Scientist: The target is a KH domain-containing protein from Candidatus Woesebacteria bacterium.

Target sequence: MEELLKFIISSIIPGKDVTISKEETEDGLITFYIKPNSEDAGILIGKGGKVIKSISQILKIKATLMKKRIILKVVSENQEN

Starting binder: EKKVYNNLIFLLIRIAARLLKEAPGDEAKEIKKIIKALKKLKKQNPKEQKKGLAKLLKKKKNKKFLKRIIKLYKFIEEIIQ

All structures and outcomes here are computed, and none is measured.

Is the binder's N45→S variant predicted to bind worse than the starting design?

Colleague: No, it is predicted to be equivalent. Neither side chain makes steady contact with the target from this loop, so the starting design remains the running best.

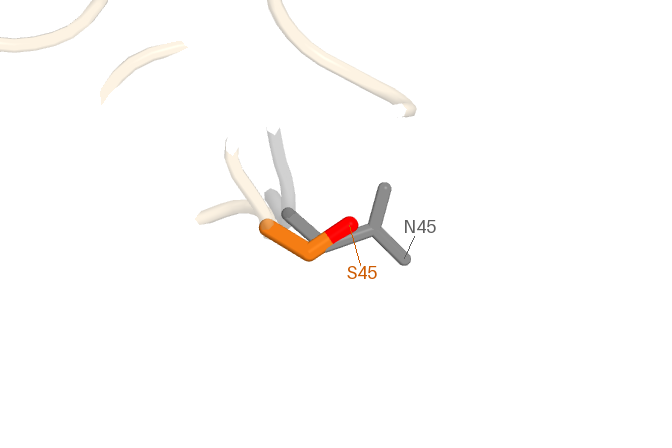
The binder's N45→S, with old side chain gray and new orange; target residues, blue in close-ups, are too distant to appear. Dashes in these pictures mark polar contacts in a single prediction; the text goes by what most predictions agree on, which may be fewer bonds.

Scientist: I'm tempted to drop the candidate with L8→R and I76→K. Would that mean missing a better binder?

Colleague: No, drop it; predicted binding declines sharply. Binder I76 packs against target I58, which L8 grazes, but the variant has no reliable docked position. Two positive charges beside a hydrophobic patch are probably costly, though either could be responsible.

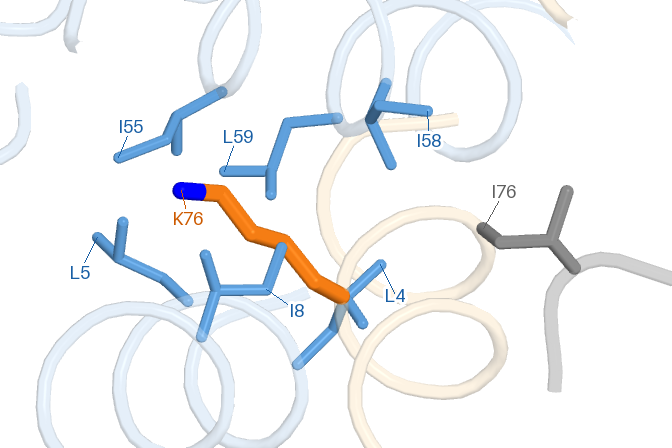
I76→K, laid onto the earlier pose, near target L4, I8, I55 and I58.

Scientist: Consider R18→I with F75→L. Does that raise, lower or preserve binding?

Colleague: It lowers predicted binding. Binder R18 rests on target I12 and P14, while isoleucine keeps only I12. Leucine at 75 retains target L4 and adds F7. The lost P14 contact may matter, but the two effects can't be separated.

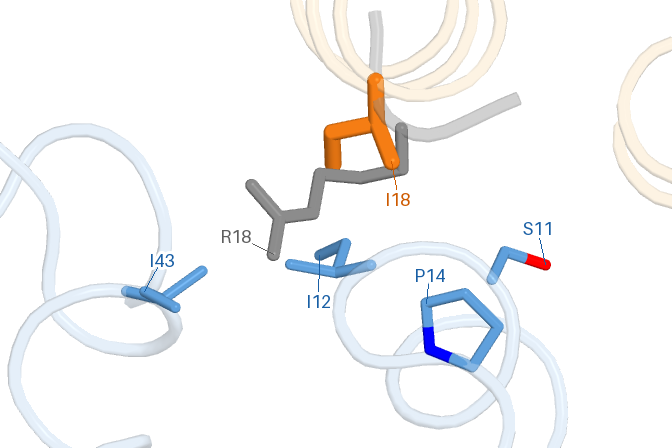
R18→I beside target S11, I12 and P14.

Scientist: Would V4→Y hurt how this binder sticks to the target?

Colleague: Yes, it's predicted to hurt badly. Both residues pack against target I61, but with tyrosine, binder L72 loses target I8. The bulky ring may shift how the binder's helices sit.

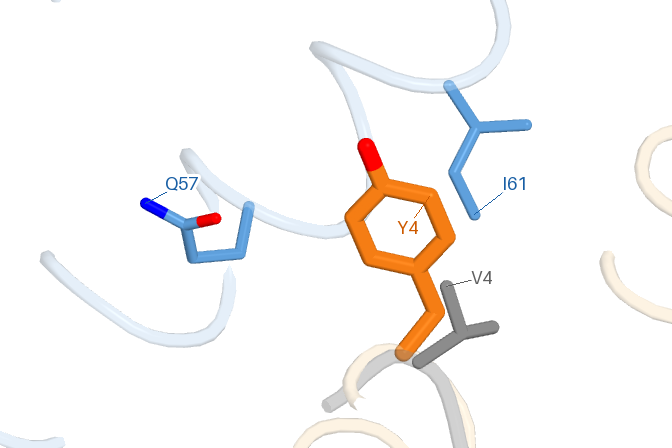
V4→Y beside target Q57 and I61.

Scientist: Should K71→Y go into the affinity-maturation round?

Colleague: No; it is expected to undermine binding severely. Binder K71 lies against target F7, and with tyrosine the complex becomes uncertain. A flexible lysine may fit where a rigid ring cannot, though the contacts don't establish that.

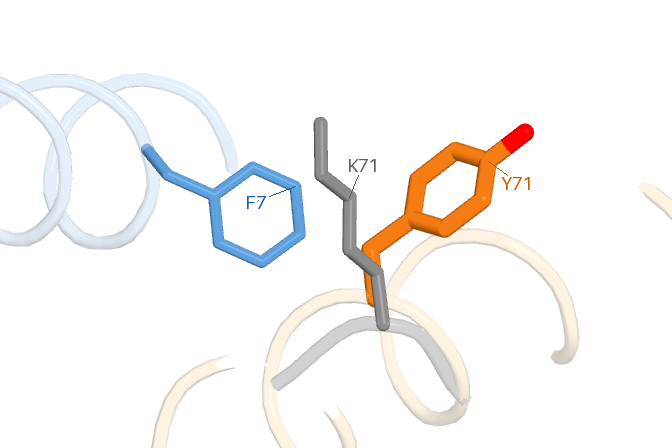
K71→Y beside target F7.

Scientist: Is the candidate with F10→D and R18→I worse at binding than the running best?

Colleague: Yes, it is predicted to be far worse, with no dependable binding arrangement. Binder F10 covers target K50, V51 and S54, and aspartate would put a charge on that partly nonpolar surface. However, R18→I also appears in an earlier weaker candidate and may share the blame.

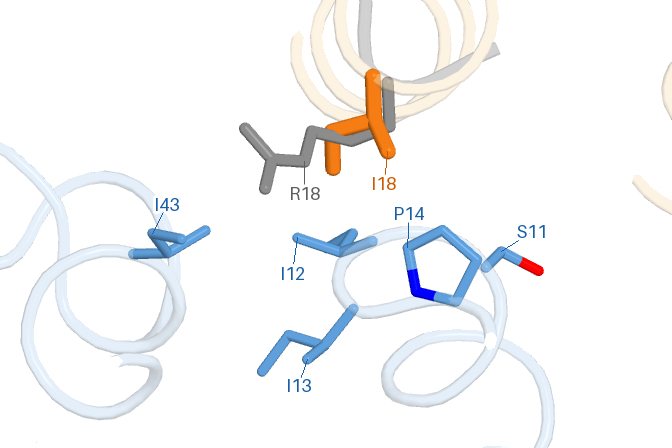
R18→I, laid onto the earlier pose, near target S11, I12 and P14.

Scientist: I'm tempted to drop L72→V. Would I miss a better binder?

Colleague: No, drop it; modelled binding declines. Binder L72 reaches target F7 and I8, whereas the shorter valine reaches only F7. Binder R68 also loses its hydrogen bonds to target S10 and S11. Binder I79 picks up target L4, apparently without making up for leucine's reach.

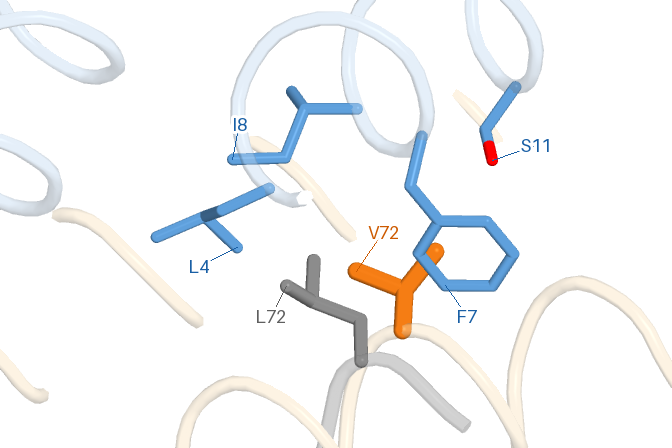
L72→V among target L4, F7, I8 and S11.

Scientist: Consider F75→M. Does it raise, lower or preserve binding?

Colleague: It raises predicted binding and joins the running best. Phenylalanine packs against target L4, while methionine adds F7, and binder L11 gains target I8. A flexible nonpolar chain probably fits more closely here. Leucine also reaches F7 in a weaker double mutant, so that contact alone is no guarantee.

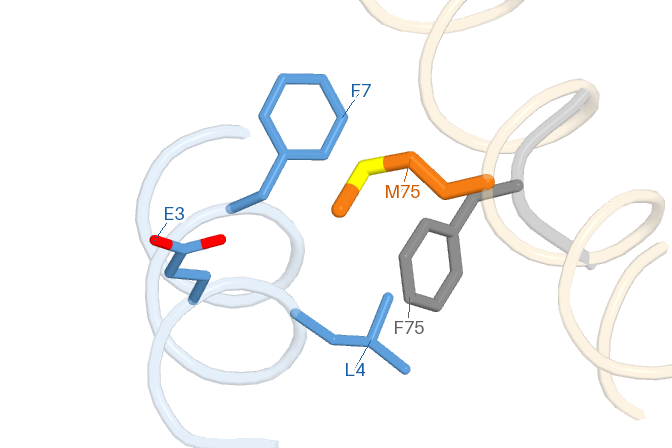
F75→M beside target E3, L4 and F7.

Scientist: Would N7→H hurt how the binder sticks?

Colleague: No, likely no real effect in the predictions. Like asparagine, histidine hydrogen-bonds to target S54 and packs against S54, Q57 and I58, although binder L11 loses target I8. The running best keeps N7.

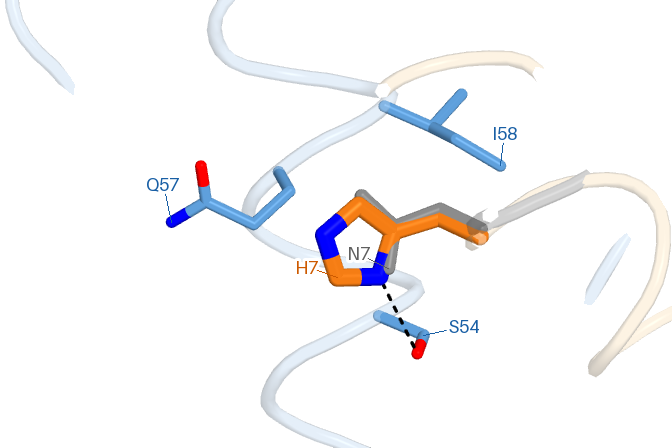
N7→H beside target S54, Q57 and I58.

Scientist: Should A17→Q with R68→P go into the maturation round?

Colleague: Optional; predicted binding seems unaffected, and neither is carried forward. Binder position 17 has no steady target contact either way. R68 packs against target F7, S10 and S11 and hydrogen-bonds to both serines, while proline only brushes F7 and S11. Binder L11 also loses target I58. The contacts don't explain this tolerance, but those hydrogen bonds appear dispensable.

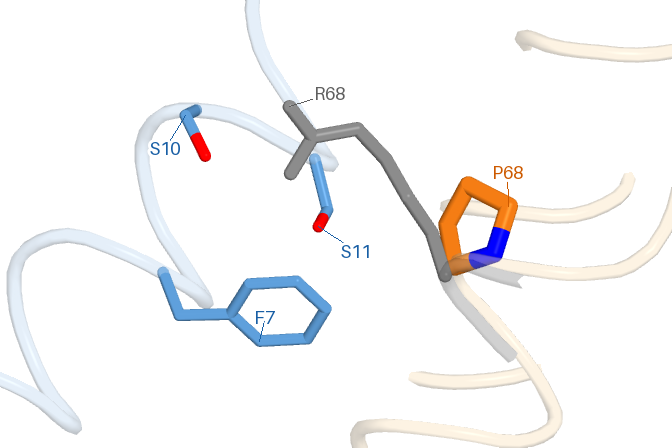
R68→P beside target F7, S10 and S11.

Scientist: Is the candidate with R18→A and K42→E worse at binding than the running best?

Colleague: No, it is predicted to be better, and both mutations stay. Alanine gives up arginine's hydrogen bond to the backbone of target S11 but, unlike isoleucine, keeps both I12 and P14. Binder K42 sits near the similarly charged target K50, which glutamate just touches. Relieving that repulsion plausibly helps, though neither mutation is isolated.

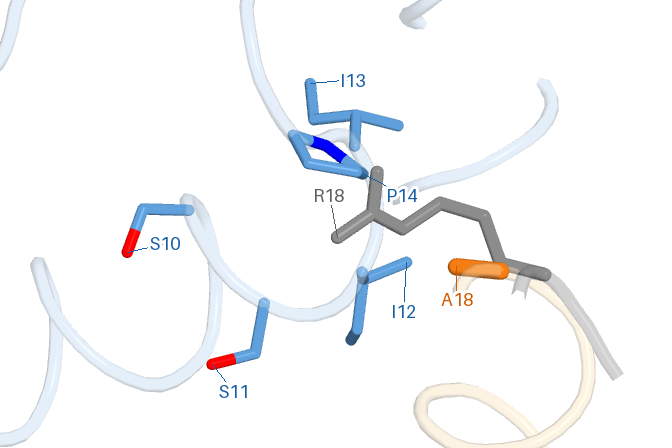
R18→A beside target S11, I12 and P14.

Scientist: I'm tempted to drop L8→F. Would that mean missing a better binder?

Colleague: No, drop it; computed binding falls steeply. Phenylalanine, like leucine, only grazes target I58. Meanwhile, binder N7 loses target I58, binder F10 loses target S54, and binder L11 loses target I8. The ring may push the first helix out of position.

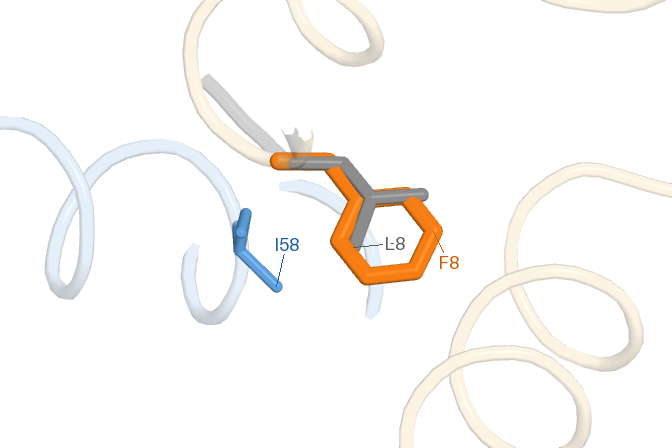
L8→F beside target I58.

Scientist: Consider F10→Y, L11→H and M75→R together. Do they raise, lower or preserve binding?

Colleague: They greatly lower predicted binding, leaving no convincing complex. In the running best, F10 covers target K50, V51 and S54; L11 meets target I8, S54 and I55; and M75 meets target L4 and F7. All the replacements add polarity against largely hydrophobic surfaces, a likely cost that can't be pinned on one mutation.

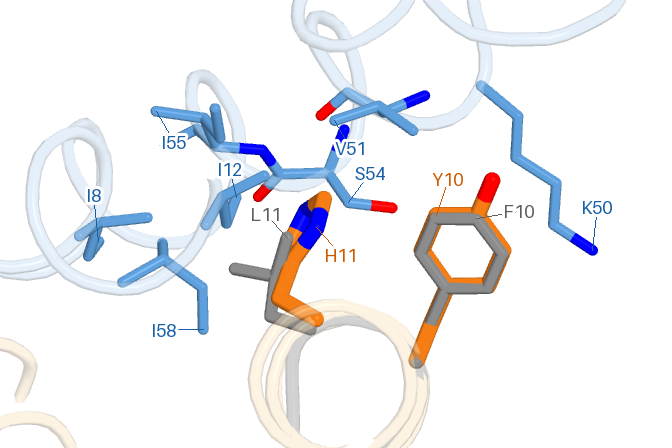
L11→H and F10→Y, laid onto the earlier pose, near target I8, K50, V51, S54 and I55.

Scientist: Would N7→H, F10→V and A17→Q together hurt binding?

Colleague: No, they're predicted to help, actually, and all enter the running best. Histidine preserves asparagine's contacts, and Q17 has no steady partner. Valine keeps target K50 and S54 but gives up V51. Binder R14 gains target I12, and binder E42 forms a salt bridge with target K50. The smaller valine may make room for that pairing, but no candidate tests it alone.

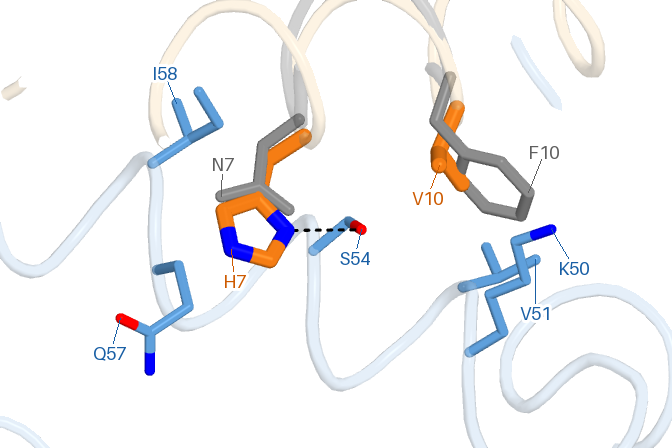
N7→H and F10→V beside target K50, V51, S54, Q57 and I58.

Scientist: Should E1→S go into the maturation round?

Colleague: Yes; it seems to boost predicted binding and is carried forward. Glutamate has no steady target contact, while serine skims target I61, and binder A18's packing against target I12 reappears. Such small changes don't clearly explain the gain.

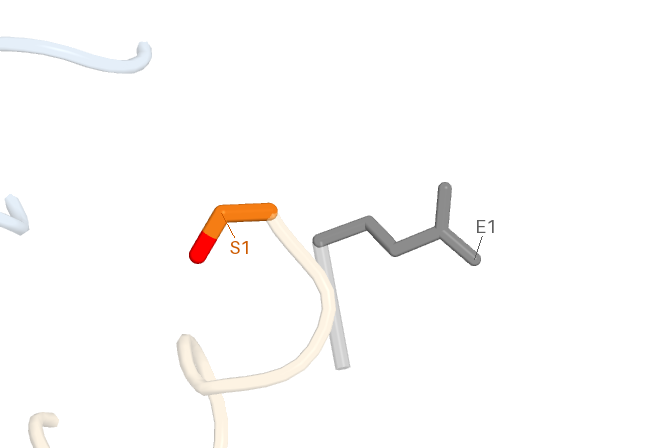
E1→S, with no target residue close enough to be drawn.

Scientist: Is the L72→Q variant worse at binding than the running best?

Colleague: Yes, it is predicted to be far worse, with no trustworthy placement on the target. Glutamine offers a polar amide where leucine packs against target F7 and I8. Together with the valine result, this suggests the position needs both length and hydrophobicity.

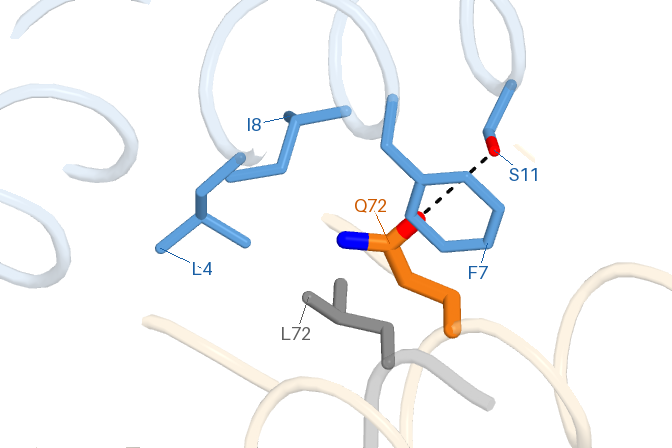
L72→Q among target L4, F7, I8 and S11.

Scientist: I'm tempted to drop L11→I with I15→V. Would I miss a better binder?

Colleague: No, drop it; predicted binding declines. Isoleucine at 11 keeps target S54, I55 and I58 but loses I8, while valine at 15 still meets target S11. Binder V10 gains target V51, but binder A18 loses target P14 and binder L72 loses target I8. Poorer coverage of I8 may be the cost, though either mutation could contribute.

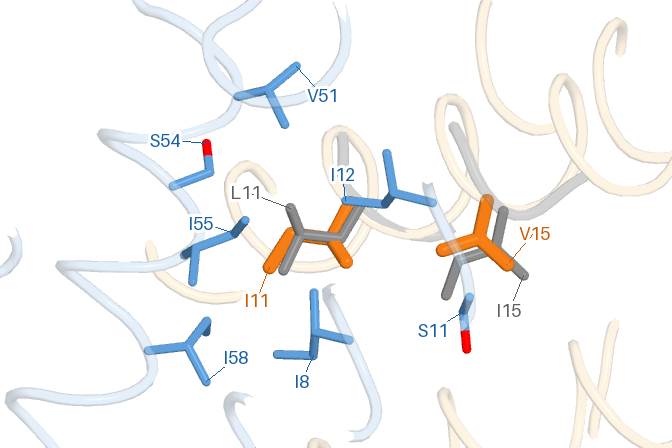
L11→I and I15→V near target I8, S11, S54, I55 and I58.

Scientist: Consider E77→M. Does it raise, lower or preserve binding?

Colleague: It preserves predicted binding. Neither side chain steadily touches the target, and the running best keeps E77.

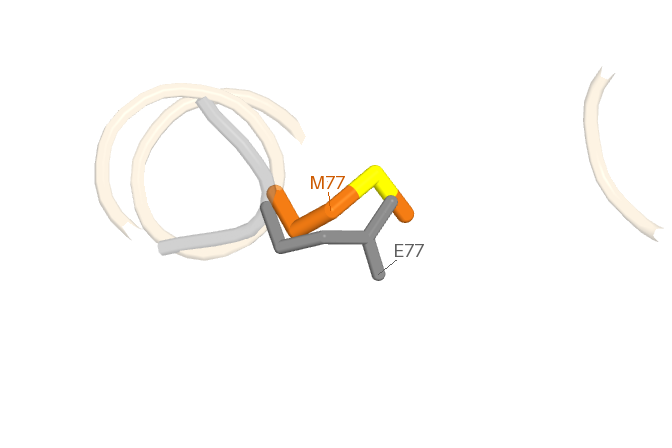
E77→M, with no target residue close enough to be drawn.

Scientist: Which design comes out best overall?

Colleague: The one carrying E1→S, N7→H, F10→V, A17→Q, R18→A, K42→E and F75→M. It is predicted to bind far better than the start, with a confidently modelled interface.

Final binder: SKKVYNHLIVLLIRIAQALLKEAPGDEAKEIKKIIKALKKLEKQNPKEQKKGLAKLLKKKKNKKFLKRIIKLYKMIEEIIQ

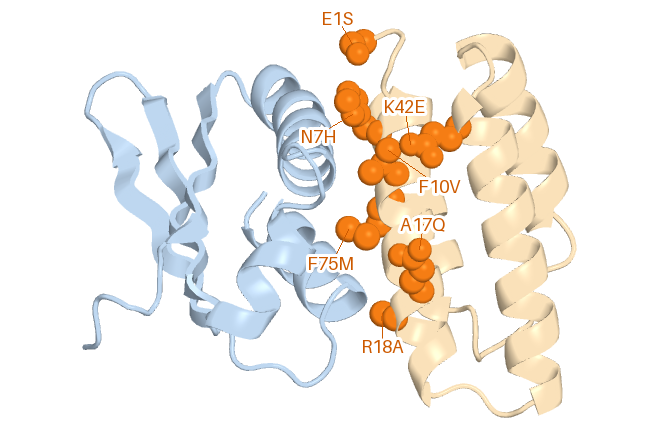
The final complex, with target pale blue, binder pale orange and side chains that differ from the start as orange spheres.

Scientist: So what does this target want from a binder?

Colleague: The predictions favor closely fitting nonpolar side chains from the binder's first and fourth helices. Binder L11 spans target I8, S54, I55 and I58, binder L72 covers target F7 and I8, and flexible M75 meets target L4 and F7. Binder V4, I76 and I79 extend that packing across target I58, I61 and K62.

Around this core, they favor histidine or asparagine at binder position 7 to hydrogen-bond with target S54, and lysine at 71 against target F7. Within combined changes, they favor small V10 and A18, plus an acidic residue at 42 facing target K50. Serine at 1 is favored for unclear reasons, while binder positions 45, 68 and 77 appear tolerant.

They disfavor aromatic rings at binder positions 4, 8 and 71, a shorter or polar residue at 72, and combinations that put charge or polarity against the target's hydrophobic patch.